Tuning a nanobody against a bacterial cupin domain

An aspartate near the target's C-terminus stands out at this site, because the starting nanobody holds it with two framework residues, outside its usual binding loops. The target is a cupin type-2 domain-containing protein from the Terrabacteria group, and the site spans several loops and some neighboring strands. All structures and outcomes here come from computation, with no experimental measurement behind them.

Target sequence: MTTPQIKVFRGEDHSQPDTEQTSGMSRQELAATASSWVGMVRISPGMVSGWHHQGDNDSYIYVVSGRARGEFGSGGKEHVEAGPGEVIHVPKHIVHREINPADQETLTFLVRVGLEPYVVNVDGPQG

Starting nanobody: QVQLQESGGGLVQPGGSLRLSCAASGSIDSITTVGWYRQDPGKGRELVALINFNDNPFYAGSVKGRFTISRDNAKNTVYLEMSSLKPEDTAVYYCNAVIIENDRVDGEFWGQGTQVTVSS

Predicted complex (target, then binder):
Amino acid sequence: MTTPQIKVFRGEDHSQPDTEQTSGMSRQELAATASSWVGMVRISPGMVSGWHHQGDNDSYIYVVSGRARGEFGSGGKEHVEAGPGEVIHVPKHIVHREINPADQETLTFLVRVGLEPYVVNVDGPQG
Amino acid sequence: QVQLQESGGGLVQPGGSLRLSCAASGSIDSITTVGWYRQDPGKGRELVALINFNDNPFYAGSVKGRFTISRDNAKNTVYLEMSSLKPEDTAVYYCNAVIIENDRVDGEFWGQGTQVTVSS
């Protein structure tokens, strides 16, 4: 066990090039603990994610640039939209999907709090 | 109303190749984005590949470099070329078409699915 310390996580300290997990949605980890993940997420133009929830995790999404949009609720008919400087909170267990409907990249800073599973795919929106 | 019909699934050996097709009919002029999803029994549908309104393709990390999505607008058909297939690619594959208007999904359509089985 290591003694807890105050640390700075610098973007340039991560490997080059960034490890891309999905060509339409890339994630760059900045920091992680047993119960949290902090990183940058880039969402390509026209990306529509599958329907999913994050189990017992809360996510907080700060928009750095571009526009972030989520769909949720019964039949997928509810939505939120955020621009630079705004934060989206995605509560535990809520079925949702992410959309970038614009023709420019969206860049966000994501904090996820909780334990596995981090993503549980489902067939569609809440009935 | 948009109707989607998948074809091209089947049984293939590991390392093999398949080409899936998704033919669209009906009111197709406003389709913005087409994608392929796959589903294991008891799980939700997972995005495999998507081609957006600018004809830019996107791929799940697990298939990048092995699968290619393309669109033939003259035939209103989207293809998924699958190569170097692995047993973990076994799933029902679904075609998905969406209409994006006013910064939201304004219409969404699914095919009935086609089974891909990768087994030695």

Numbering runs sequentially along each chain, with no antibody scheme. That aspartate is target D123, hydrogen bonded to binder Q39 and R45. The binder's CDR2 lies against target S23, G24 and the loop around P45, while CDR3 reaches target P101 and forms salt bridges with R67 and R97. Each variant is built on and compared with the best design so far, which I call the reference. Changes always refer to the binder.

I100R, in CDR3, makes the modelled interaction much weaker. The isoleucine packs against target P101, whereas the arginine version has no reliable bound arrangement. A proline ring offers a nonpolar surface with nothing to balance a charge, which probably suits a compact hydrocarbon side chain better than a long, charged one.

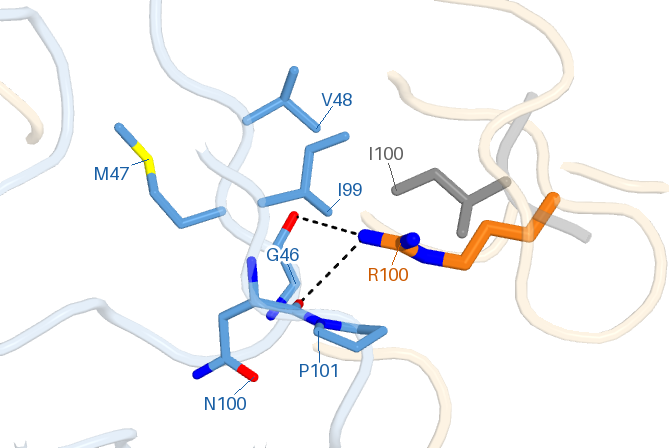
I100R, with the old side chain in gray, the new one in orange and target residues, including V48, I99 and P101, in blue. Each close-up shows one of several predicted models, with close polar atoms joined by dashes; some don't hold up in repeat predictions, and the text doesn't count them.

D106E, further along CDR3, is predicted to be harmless but no help. Neither acid makes lasting contact with the target, so an extra methylene with the same charge has little to act on. D106 stays.

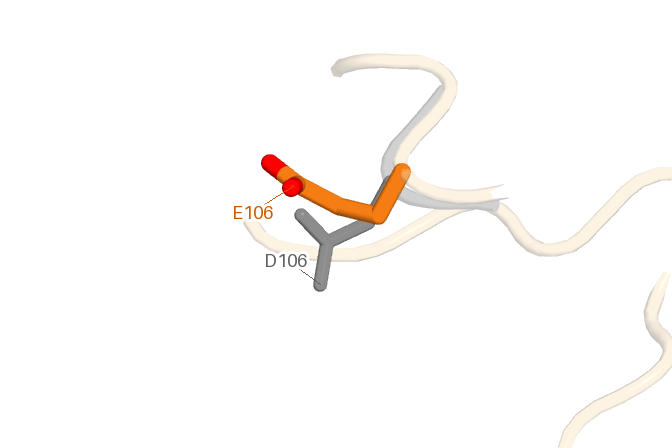
D106E, with no target residue near enough to be drawn.

With N52T in CDR2, the modelled interaction gets stronger. The asparagine hydrogen bonds to the backbone of target P45 and rests against G46, and the threonine keeps only the G46 contact. Elsewhere, binder T33 and L50 now pack against target V48, and the backbone of binder D103 hydrogen bonds to target R67. The shorter side chain may let the surrounding surfaces settle together, outweighing the lost bond. This variant becomes the reference.

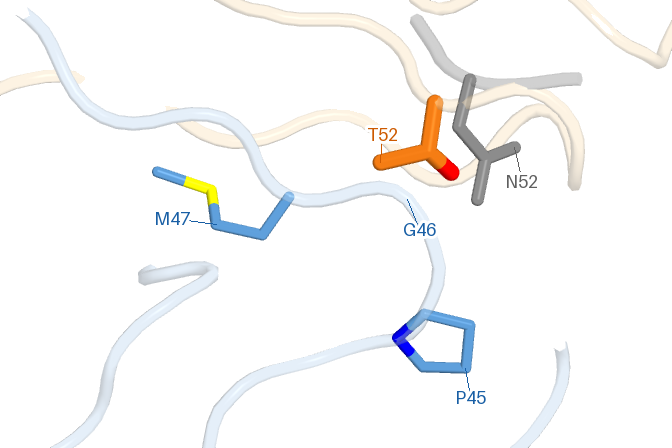
N52T beside target P45, G46 and M47.

Y59S, also in CDR2, leaves the predicted binding about where it was. In this reference the tyrosine only grazes target T22, and the serine similarly brushes T22 and S23, while binder L50 loses its contact with target V48. The ring seems to contribute little, and the change is not adopted.

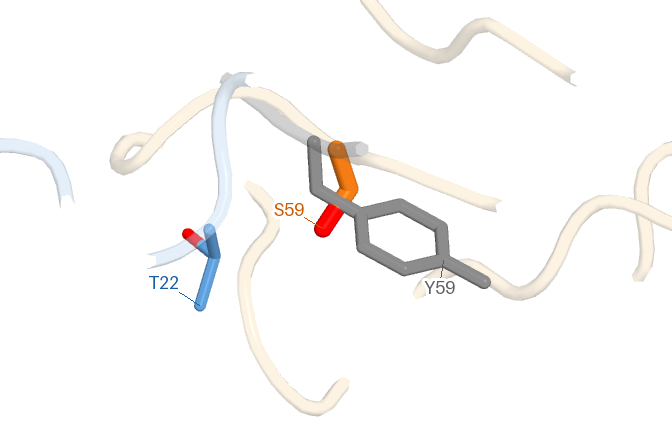
Y59S near target T22.

I100W in CDR3 is predicted to be harmful. Tryptophan reaches target G46, V48 and I99 as well as the P101 that isoleucine touches, and binder R45 gains a salt bridge and a hydrogen bond with target D123. However, binder T33 and L50 come off target V48, and binder F58 comes off target S23. My reading is that the large ring makes its own contacts at its neighbors' expense. Taken with the arginine result, this suggests limited room at position 100.

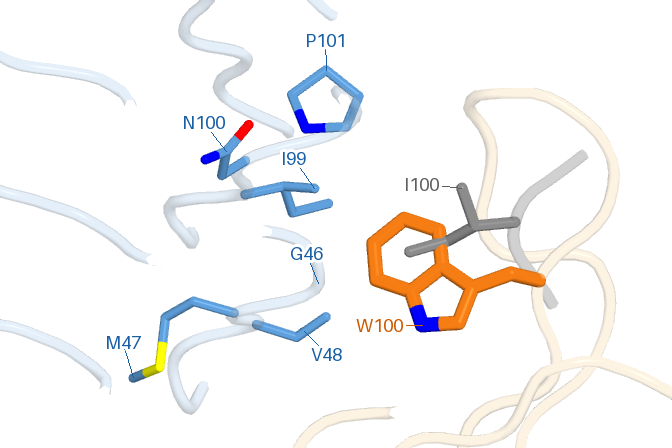
I100W among target G46, V48, I99 and P101.

Combining N54W and Y59V in CDR2 with V105K in CDR3 weakens the modelled interaction sharply. In the reference, N54 and Y59 lie at the fringe, by target P45 and T22 respectively, while V105 packs against target R69 and I99. The variant cannot be placed on the target with confidence. A lysine near R69 could be repelled, and a tryptophan could crowd the edge, but the three changes cannot be judged separately.

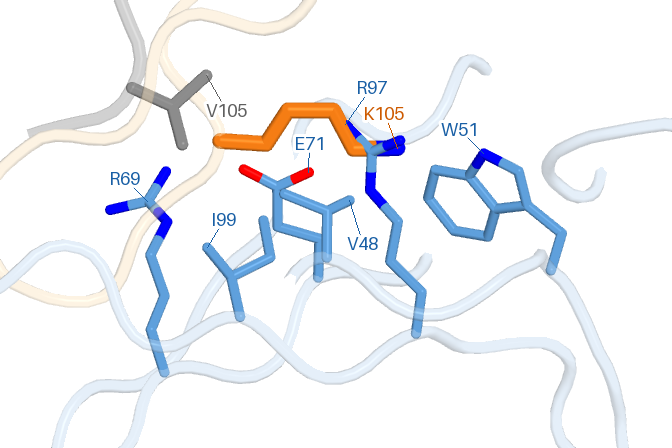
V105K, with the variant overlaid on the earlier design's pose, near target R69, E71, R97 and I99.

For L50Y in CDR2, the predicted interaction is far weaker. Leucine sits against target M47 and V48, a good nonpolar match, and with tyrosine no convincing complex forms. A longer, rigid ring tipped with a hydroxyl probably does not fit in the middle of this interface, so L50 remains.

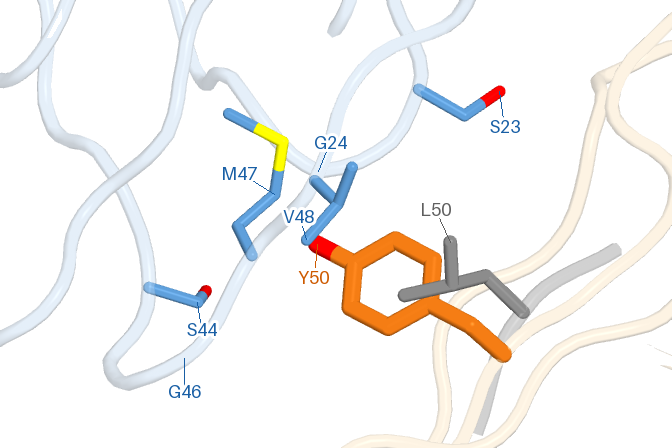
L50Y facing target M47 and V48, with S23 and G24 nearby.

F58L, another CDR2 change, has essentially no effect on predicted binding. Phenylalanine packs against target S23, G24 and S44, and leucine keeps the latter two. Binder L47 picks up target S23 and binder R45 gains a salt bridge with target D123, but binder T33, L50 and V98 all lose target V48. The gains and losses appear to cancel. An aromatic ring seems unnecessary here, though the reference keeps it.

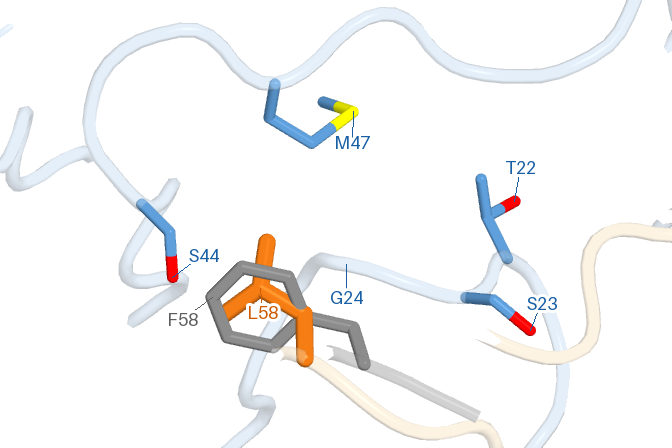
F58L beside target S23, G24 and S44.

The modelled interaction gets weaker when T52M and F58H in CDR2 are joined by D103W in CDR3. Methionine touches target G46 just as threonine does, and histidine keeps G24 but trades S23 and S44 for M25. The tryptophan removes a negative charge close to the target's own D103 and spreads over target R67, P101 and A102, with its backbone hydrogen bond going to R69 instead of R67. That looks attractive locally, yet binder T33 and L50 lose target V48. No single change can be blamed, and none is kept.

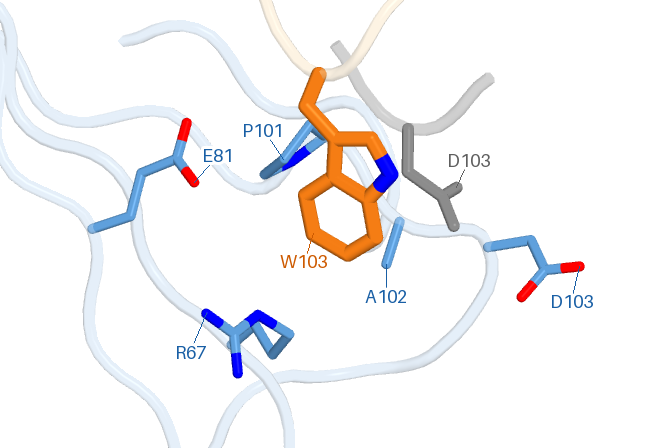
D103W near target R67, P101, A102 and D103.

V98E, at the base of CDR3, is predicted to be very harmful. The valine packs against target V48, and the glutamate variant has no dependable pose. Covering a carboxylate with a nonpolar surface strips away its water without supplying a partner, which is the likely problem even with target R97 in the vicinity.

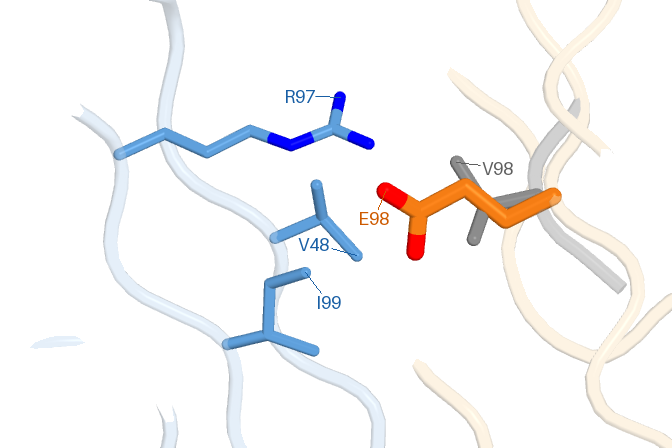
V98E, with the variant overlaid on the earlier design's pose, near target V48, R97 and I99.

N54H in CDR2 gives a weaker modelled interaction. Where the asparagine only skims target P45, the histidine packs against target D103 and hydrogen bonds to it. Meanwhile binder T33 loses target V48, and binder D103 loses target A102. A hydrogen bond at an exposed edge competes with water and may be worth less than the packing given up. N54 stays.

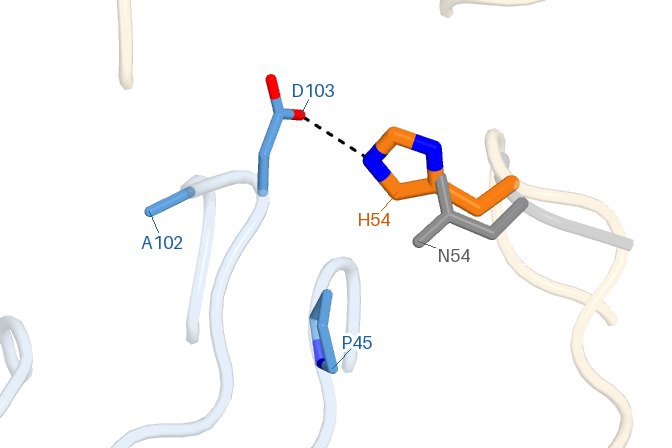
N54H near target P45, A102 and D103.

Together, F58S in CDR2 and D103L and R104K in CDR3 are predicted to be helpful. Serine replaces the ring's packing with a hydrogen bond to the backbone of target G24. Leucine gives up the aspartate's contacts with target R67 and A102, but packs against P101 and removes the like-charge pairing with target D103. Lysine lies against target R69, where the arginine only brushed P101. In the framework, binder R45 gains a salt bridge with target D123 and L47 meets target S23, although binder T33 and L50 lose target V48 and F53 loses target G46. The new hydrogen bond and the charge relief are both plausible causes, but the credit belongs to the set, which is carried forward as the reference.

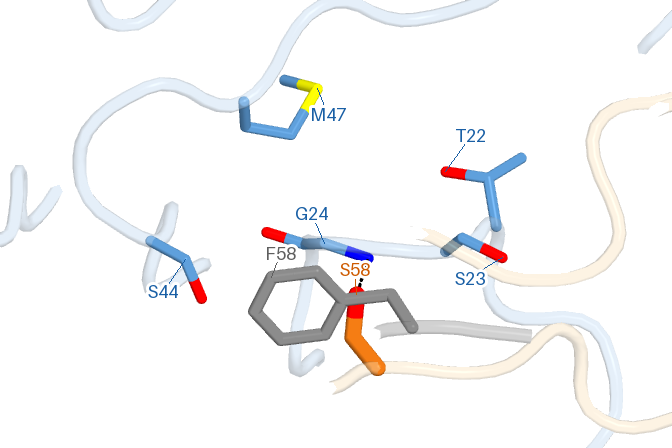
F58S beside target S23, G24 and S44.

Y59F makes no real difference to the modelled interaction. Either ring in this CDR2 position only grazes the target around T22 and S23, and binder V105 slips off target I99. The tyrosine hydroxyl appears dispensable, but removing it earns nothing, so the reference stands.

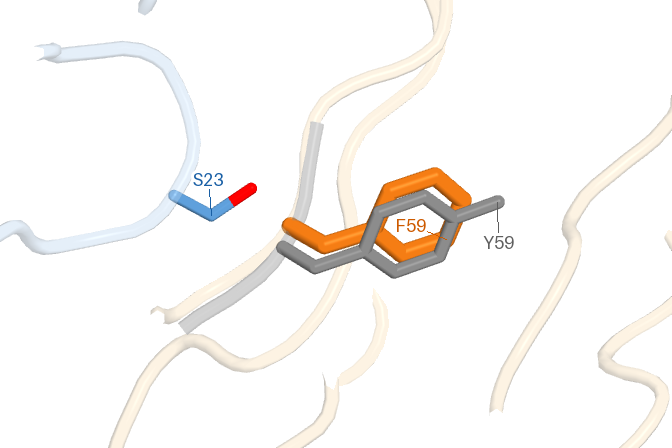
Y59F near target S23.

S58T in CDR2 turns out to be harmful in the prediction. Serine hydrogen bonds to the backbone of target G24, while threonine merely packs against that residue. The added methyl may keep the hydroxyl from lining up. Since phenylalanine and leucine are about equivalent here in the earlier reference, this is probably less a ban on bulk than a sign that the serine's bond matters. S58 is retained.

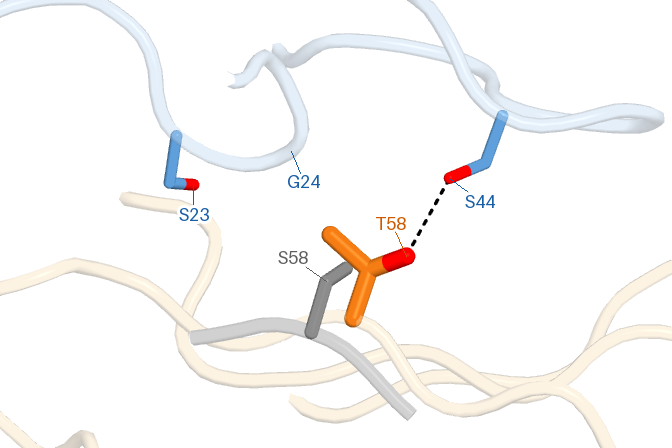
S58T beside target S23, G24 and S44.

Reversing an earlier CDR3 change with K104R is predicted to be neutral. Lysine packs against target R69, and arginine makes only glancing contact with R69 and P101. This suggests that R104K contributes little to the gain from its group of three. The reference keeps the lysine.

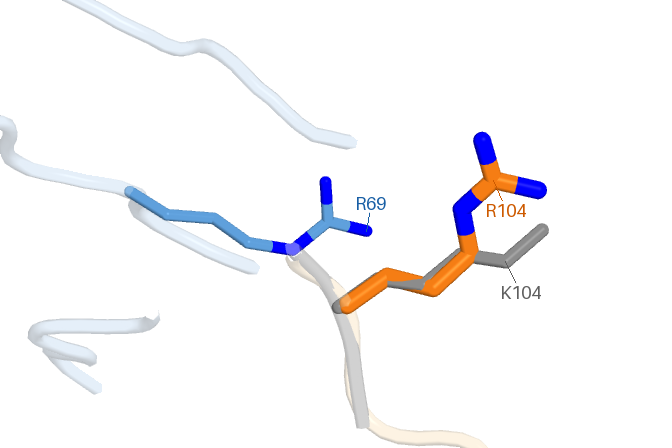
K104R next to target R69.

With L103Y in CDR3, the modelled interaction holds steady. Tyrosine extends the leucine's contact with target P101 to R67 and A102, and binder I100 gains target V48. The broader contact brings no predicted advantage, so this position seems to accept either uncharged side chain. L103 stays.

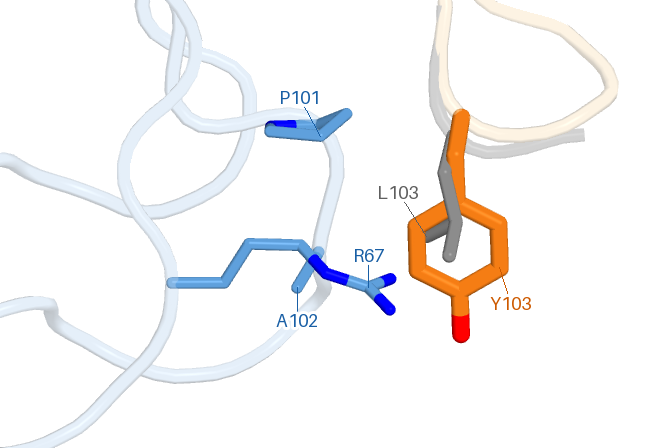
L103Y near target R67, P101 and A102.

Y59S, tried on the current reference, makes the modelled interaction stronger. The tyrosine grazes target Q21, T22 and S23, and the serine only S23, so direct contact does not explain the gain. Elsewhere in CDR2, binder T52 gains a hydrogen bond to the backbone of target P45 and F53 packs against target P45 and G46, while in CDR3 V105 loses target I99. Dropping the ring may help CDR2 seat itself now that position 58 is also serine. The same change is neutral in the earlier background, so its value appears to depend on context. This time it is kept.

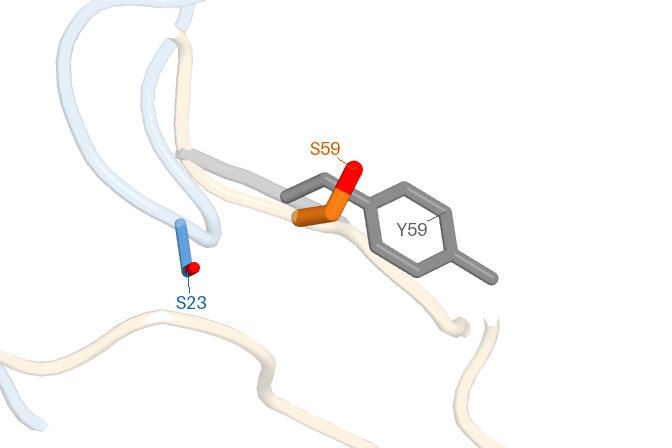
Y59S near target S23.

That variant is the best design overall. It carries N52T, F58S, Y59S, D103L and R104K, has a confidently modelled interface, and is predicted to bind far better than the starting nanobody.

Final nanobody: QVQLQESGGGLVQPGGSLRLSCAASGSIDSITTVGWYRQDPGKGRELVALITFNDNPSSAGSVKGRFTISRDNAKNTVYLEMSSLKPEDTAVYYCNAVIIENLKVDGEFWGQGTQVTVSS

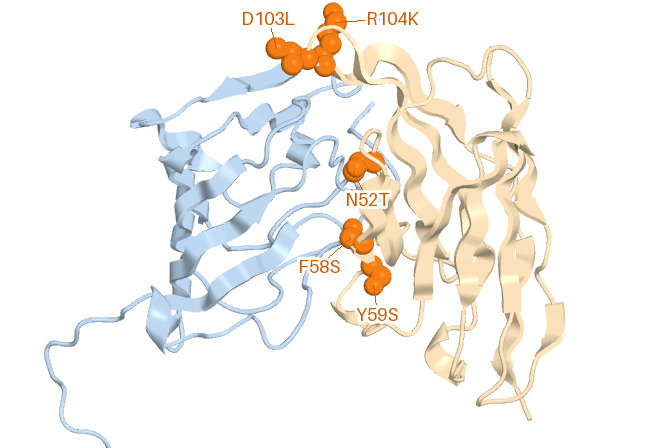
The whole final complex, with the target in pale blue, the binder in pale orange and the side chains that differ from the start as orange spheres.

For this target, the predictions favor modestly sized nonpolar side chains in the center: binder L50 against target S23 and M47, V98 against target V48, and I100 against target G46 and P101. In CDR2 they favor small hydroxyl side chains, with T52 and S58 bonding to the target backbone at P45 and G24, and serine at 59 in that setting. Position 103 does equally well with leucine or tyrosine beside target P101, while the conservative swaps at 104 and 106 matter little.

Other contacts in the final model are never varied, so their importance is untested. Binder Q39 and R45 hold target D123, E108 pairs with target R97, F53 covers target P45 and G46, and the framework backbone hydrogen bonds to target S23.

The predictions argue against charge at binder positions 98 and 100, large rings at 50 and 100, histidine at 54 and threonine in place of S58. They also caution against judging a side chain by its own new contacts, since here those can come with lost packing elsewhere.